The target is a LuxR family transcriptional regulator from Bacillota.

Target sequence: MYVARQISHEKRAGYLFDNLLSHLILTKCVNLMTLPAALGLSPREVDVLRLVGEGFSNEEIGEKLYLSSGTVRNYVSVLLEKLTLRDRTQLAIFYNKHF

Starting binder sequence: SMTIEEMQERMLELLKELMELQDKLVYEYGVSPEKIRELDKDLIEAAKNGSPKEMIKLMEKTIEKYKEAMQ

Predicted complex (target, then binder):
Amino acid sequence: MYVARQISHEKRAGYLFDNLLSHLILTKCVNLMTLPAALGLSPREVDVLRLVGEGFSNEEIGEKLYLSSGTVRNYVSVLLEKLTLRDRTQLAIFYNKHF
Amino acid sequence: SMTIEEMQERMLELLKELMELQDKLVYEYGVSPEKIRELDKDLIEAAKNGSPKEMIKLMEKTIEKYKEAMQ
Repeated sequence: MYVARQISHEKRAGYLFDNLLSHLILTKCVNLMTLPAALGLSPREVDVLRLVGEGFSNEEIGEKLYLSSGTVRNYVSVLLEKLTLRDRTQLAIFYNKHF
Repeated sequence: SMTIEEMQERMLELLKELMELQDKLVYEYGVSPEKIRELDKDLIEAAKNGSPKEMIKLMEKTIEKYKEAMQ
């Protein structure tokens, strides 16, 4: 890796491309940014999914996102349908596995 | 709780630190490729197979391992 150390001016770009670790990390970073669109999720649906995955109740999610708990319940139902998941526990497992 | 954007920013921040510290290990401390591979092994696995949050945790742990190798 650092055999090219003497080419310091161009080091940053070559350093990132030539390093397996940095390649894997950058790929994960890009995939993370594209995942919501690939799953067909709106930004609000992603916010609800995240908070479900972190263990918050519908009431707590509503407080954080300025939504009623009934509205949050509706978002959870939409998430279950879009992701083909059975229940709220499966949503939390899905979030923590992929995000 | 971190949003997707916050996770991305954190990963890029940690990557920069990892690369700077790895450069020091190689250039200033003469650490062998074999030792670097050992220090990186858990993070490589997380980068291939783990969640973004798991990868961030392992990036932080690997930074600690790099710093310990400099003492």

Every structure and outcome here is a computed prediction of the interface, not a laboratory measurement.

Q: The starting binder is the first reference. Its Ser1 hydrogen-bonds to target Arg50 and Glu54, its Ile4 packs against target Leu32, Pro36, Val46 and Phe99, and its Gln22 grazes target Tyr15. Is the S1W/I4V/Q22M variant predicted to retain less affinity?

A: Yes, it retains less. Met22 reaches target Asp18, but Trp1 makes neither hydrogen bond and the shorter Val4 loses target Pro36 and Val46. Either loss could be responsible.

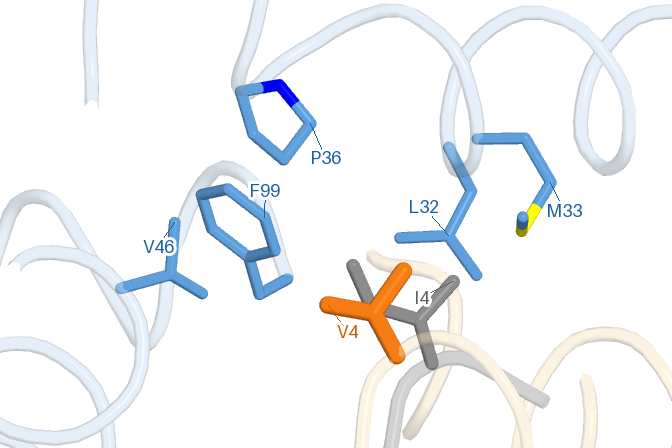
I4V near target Leu32, Pro36, Val46 and Phe99, with the old side chain gray, the new one orange and target residues blue. Throughout, dashed lines are the polar contacts of just the one model drawn; a bond that most other predictions lack is treated as absent in the text.

Q: Binder Pro52 rests on target Lys28, Leu32 and Phe99, while binder Ser51 and Tyr66 make only glancing contact. Does S51K/P52E/Y66L undermine the reference's predicted binding?

A: Yes, severely, and no reliable pose emerges. Placing charged Glu52 against a largely hydrophobic patch is one possible cause.

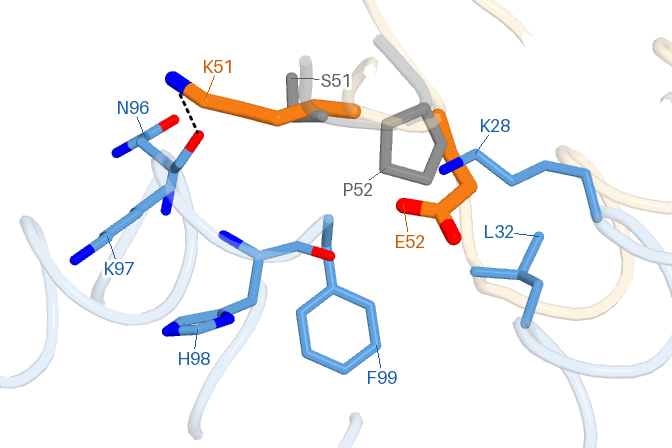
P52E and S51K with target Lys28, Leu32 and Phe99.

Q: In the binder, Ile4 fills its hydrophobic site, Leu15 meets target Ser22, Ile25 and Leu26, and Leu43 meets target Leu21. Say whether I4L/L15A/L43F raises predicted binding.

A: It doesn't; it lowers it sharply. Leu4 keeps the same partners, Phe43 adds target Ile25, and Ala15 keeps only Ile25. Lost packing or crowding may contribute, but the contacts do not single out a cause.

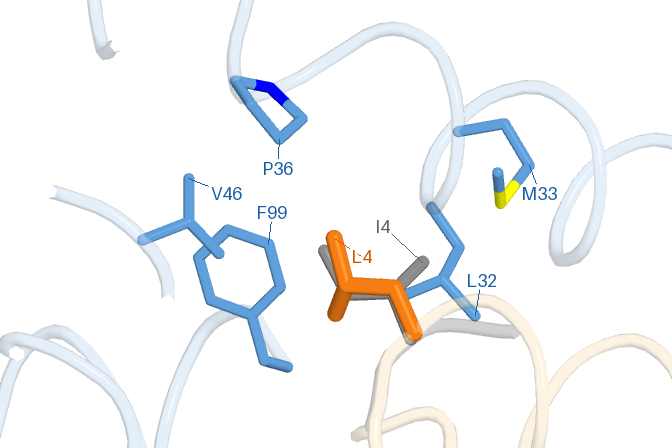
I4L among target Leu32, Pro36, Val46 and Phe99.

Q: Binder Leu12 lies against target Cys29. Binder Met59 packs on target Ile25, which binder Leu18 only brushes. Is predicted binding lower or higher after L12F/L18M/M59Y?

A: Much lower, with no trustworthy placement of the binder. Two new aromatic rings may be too bulky against this target helix.

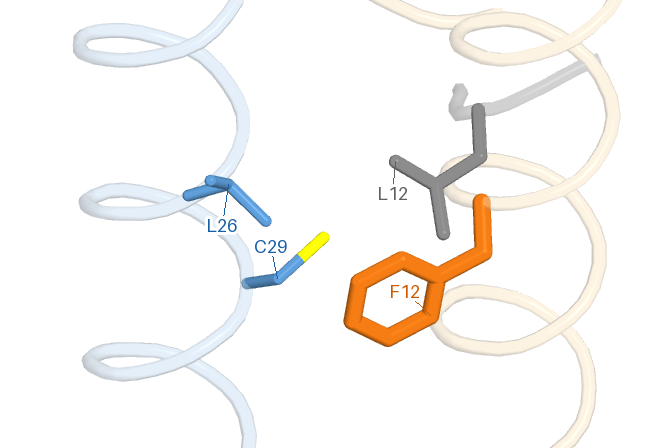
L12F beside target Leu26 and Cys29.

Q: Binder Ser1 holds its two hydrogen bonds, binder Lys48 touches target Leu24, and binder Lys53 bonds to target Asn96 and leans on Phe99. True or false: S1K/K48Y/K53R is predicted to favor binding.

A: False; it strongly disfavors it. Tyr48 and Arg53 preserve the old contacts, but Lys1 hardly reaches target Glu54. Losing serine's hydrogen bonds is the likeliest explanation.

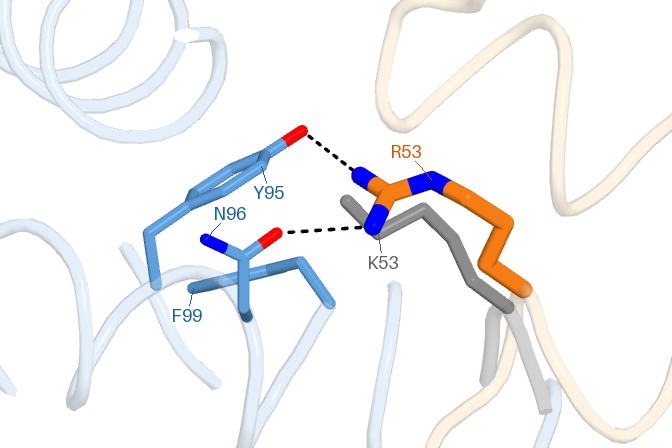
K53R with target Tyr95, Asn96 and Phe99.

Q: Binder Gln8, in the first helix, lies on target Cys29 and Met33, and binder Asp40, in the second, skims target Leu21. Is Q8F/D40N expected to retain less affinity than the reference?

A: No, it holds more and becomes the reference. Phe8 keeps both partners, Asn40 packs against target Phe17 and Leu21, and binder Ile44 also reaches Phe17. Both mutations plausibly suit these nonpolar surfaces, one by adding a hydrophobic ring and the other by removing a charge.

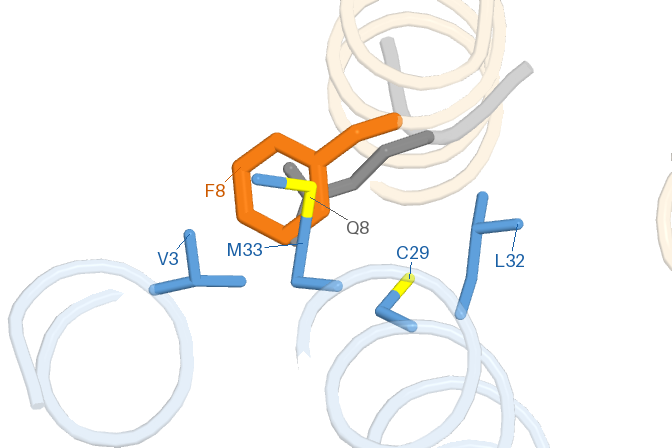
Q8F with target Cys29, Leu32 and Met33.

Q: Binder Ser1 and Lys53 have their original partners, and binder Met19 now just grazes target Ser22. Does S1H/M19W/K53Y undermine modelled binding?

A: Yes, heavily. His1 bonds to target Glu54 but not Arg50, Trp19 finds no stable partner, and Tyr53 trades the target Asn96 bond for a backbone bond to Phe99. Binder Ala47 also loses its backbone bond to target Lys28, so the damage may be spread out.

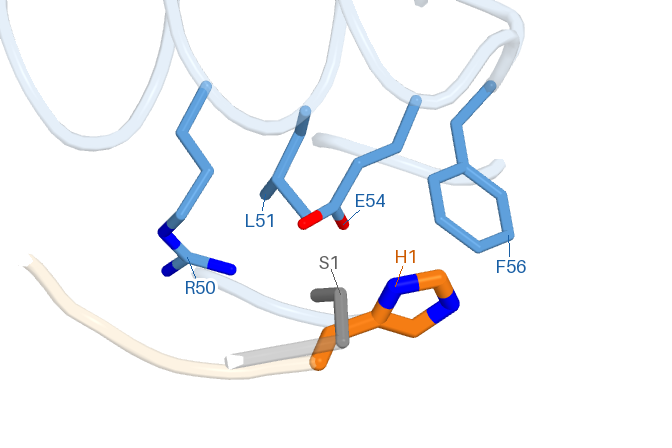
S1H near target Arg50 and Glu54.

Q: Binder Met11 contacts target Cys29 and Leu32, binder Gln22 contacts target Asp18, and binder Leu43 contacts target Leu21. Say whether M11Y/Q22M/L43K raises predicted binding.

A: It doesn't; binding falls steeply and the pose is uncertain. Tyr11 may crowd the interface, or Lys43 may bury a charge against leucine.

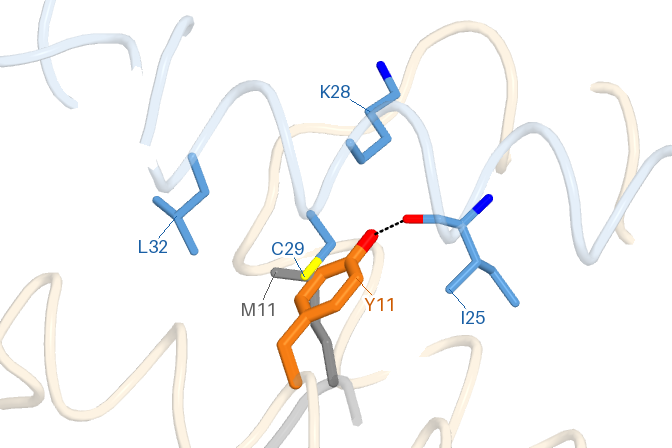
M11Y with target Ile25, Cys29 and Leu32.

Q: Binder Arg37 rests on target Phe17, binder Ala47 touches target Leu24 and bonds through its backbone to Lys28, and binder Ser51 skirts target Asn96, Lys97 and Phe99. Is predicted binding lower or higher after R37L/A47I/S51E?

A: Far lower, and no dependable complex forms. Isoleucine may overfill the space at 47, though the other mutations could equally be at fault.

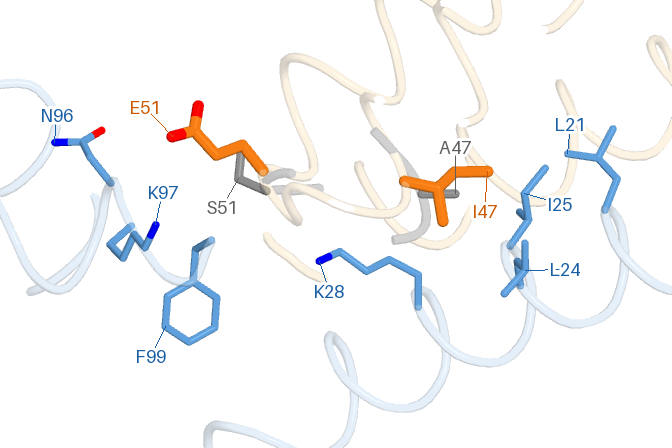
A47I and S51E with target Leu24, Lys28, Asn96 and Phe99.

Q: Binder Phe8 covers target Cys29 and Met33, binder Leu15 touches target Ile25 and Leu26, and binder Pro52 meets target Lys28, Leu32 and Phe99. True or false: F8L/L15N/P52L is predicted to favor binding.

A: True, and this variant is the new reference. Leu8 adds target Leu32, while Asn15 keeps only target Ile25. Leu52, at the start of the third helix, packs on target Leu32 and Phe99 and forms backbone hydrogen bonds with His98 and Phe99. Unlike proline, leucine has a backbone NH to donate, which may help secure the target's C-terminus.

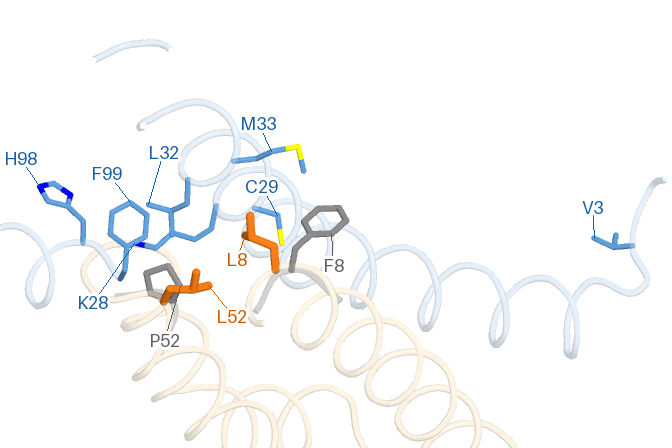
P52L and F8L with target Cys29, Leu32, Met33, His98 and Phe99.

Q: Binder Leu8 and Leu52 hold those new contacts, and binder Met55 lightly touches target Ile25 and Lys28. Is L8F/L52Q/M55L predicted to retain less affinity?

A: Yes, much less. Leu55 packs on target Lys28, but Phe8 loses target Leu32 and Gln52 loses the bond to target His98. Binder Ser51 and Lys53 also give up contacts with target Phe99, suggesting a looser grip on the C-terminus.

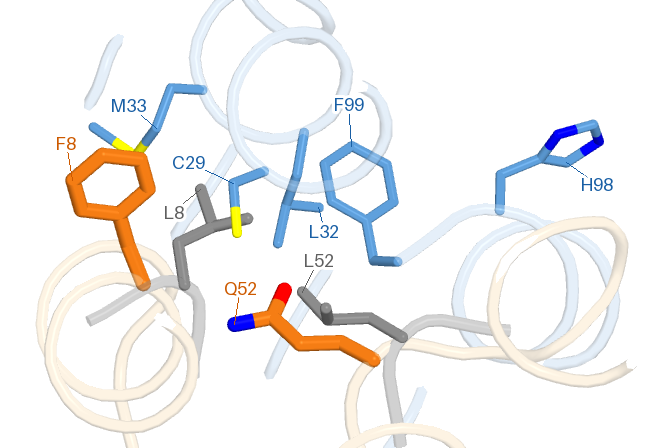
L52Q and L8F with target Leu32, Met33, His98 and Phe99.

Q: Binder Ser1 bonds to target Arg50 and Glu54, binder Asp23 sits near the like-charged target Asp18, and binder Ala46 grazes target Lys28. Does S1K/D23E/A46E undermine predicted binding?

A: Yes, greatly. Neither glutamate finds a lasting partner, and Lys1 touches target Glu54 without hydrogen bonding. Again, the loss of serine's bonds probably matters.

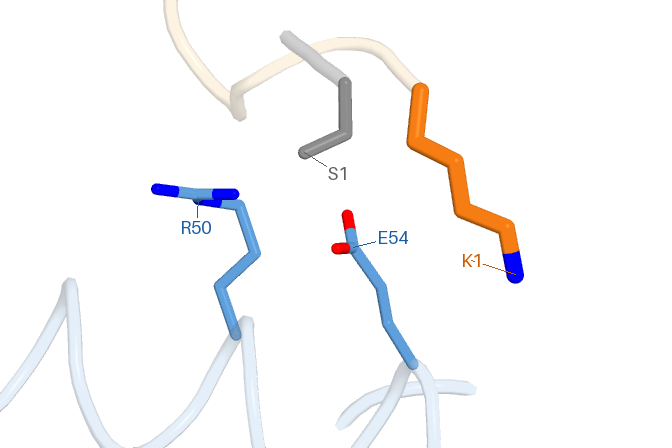
S1K beside target Arg50 and Glu54.

Q: Binder Asn15 meets target Ile25, binder Gln22 now meets target Phe17, and binder Asp23 remains near target Asp18. Say whether N15S/Q22N/D23E raises predicted binding.

A: It doesn't; it lowers it. Ser15 still touches target Ile25, Asn22 shifts to target Asp18, and Glu23 makes no persistent contact. The shorter side chains at 15 and 22 may cover less surface.

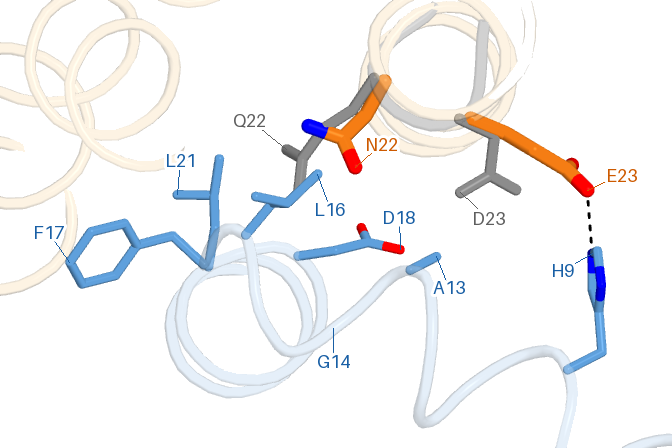
Q22N and D23E near target Phe17 and Asp18.

Q: Binder Leu8 packs against target Cys29, Leu32 and Met33, while binder Lys57 has no regular partner. Is predicted binding lower or higher after L8F/K57E?

A: Lower. Phe8 keeps all three partners and Glu57 gains none, but binder Met11 loses target Lys28 and binder Leu12 loses target Cys29. The ring may hold its neighbors away more than leucine does, although the charge reversal could contribute.

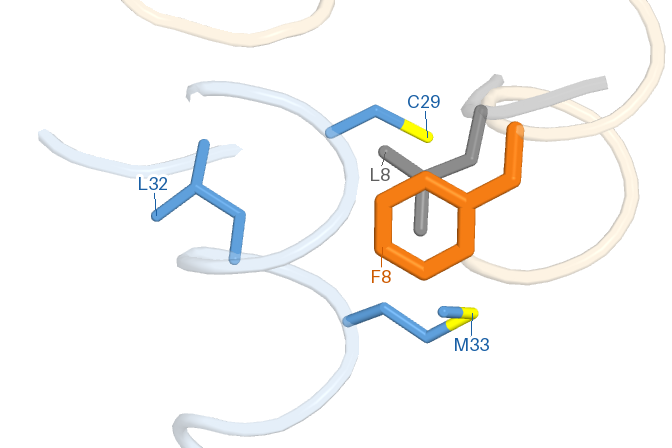
L8F against target Cys29, Leu32 and Met33.

Q: Binder Met2 brushes target Arg50, Glu54 and Tyr95, binder Leu43 touches target Leu21, and binder Ser51, in a loop, rests on target Phe99. True or false: M2D/L43M/S51Y is predicted to favor binding.

A: False; it disfavors it considerably. Asp2 gains a backbone bond to target Arg50, Met43 keeps target Leu21, and binder Lys53 forms a salt bridge with target Glu54. Yet Tyr51 scarcely touches target Phe99, and backbone bonds from binder Leu52 to target His98 and from Lys53 to Phe99 vanish. Tyrosine may be too large for this loop.

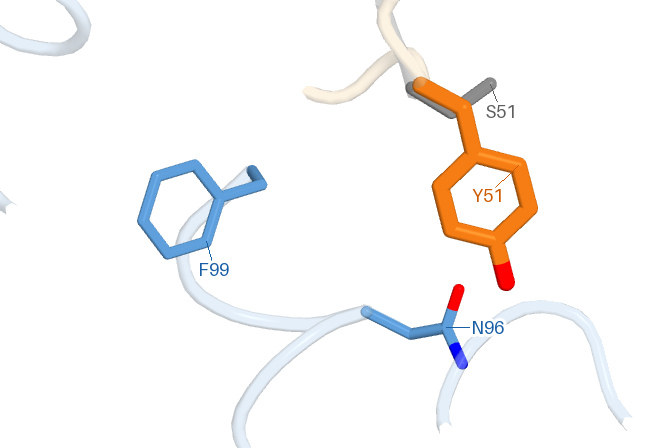
S51Y with target Asn96 and Phe99, the old binder laid onto the new pose.

Q: Binder Leu18 grazes target Ile25, binder Arg37 now has no consistent contact, and binder Ala47 touches target Leu24. Is L18R/R37K/A47V expected to retain less affinity than the reference?

A: No, it holds more and is carried forward. Arg18 forms a salt bridge with target Asp18 and packs against Leu21. Val47 touches target Leu24 and Ile25 and restores the backbone bond to Lys28, while Lys37 stays unengaged. Charge pairing and modest extra bulk probably help, though their shares cannot be separated.

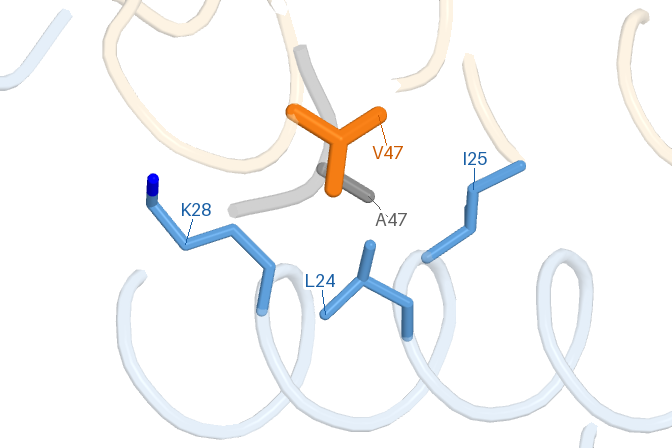
A47V with target Leu24, Ile25 and Lys28.

This last variant, Q8L/L15N/L18R/R37K/D40N/A47V/P52L relative to the start, is the best overall. It is predicted to bind far better than the starting binder, with a confidently modelled interface.

Final binder sequence: SMTIEEMLERMLELNKERMELQDKLVYEYGVSPEKIKELNKDLIEAVKNGSLKEMIKLMEKTIEKYKEAMQ

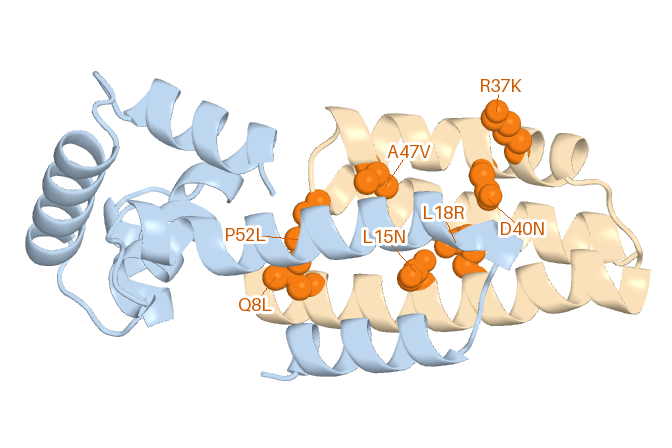
The final complex, target pale blue and binder pale orange, with side chains that differ from the start as orange spheres.

The predictions favor medium-sized hydrophobic side chains against the target's nonpolar face: binder Leu8 on target Cys29, Leu32 and Met33, binder Met11 on target Ile25 and Cys29, binder Val47 on target Leu24 and Ile25, and binder Ile4 and Leu52 on target Phe99. They also favor backbone bonds from binder positions 52 and 53 to the target's C-terminus, with a small Ser51 alongside. Among polar contacts, they favor binder Ser1 bonding to target Arg50 and Glu54, binder Arg18 pairing with target Asp18, and a neutral Asn40 beside target Leu21.

The predictions disfavor variants that replace binder Ser1 or Ser51 with larger residues, put glutamate or glutamine at 52, or bring aromatic rings to 11, 12, 43 or 59. Since every variant combines mutations, these preferences remain inferences about individual positions.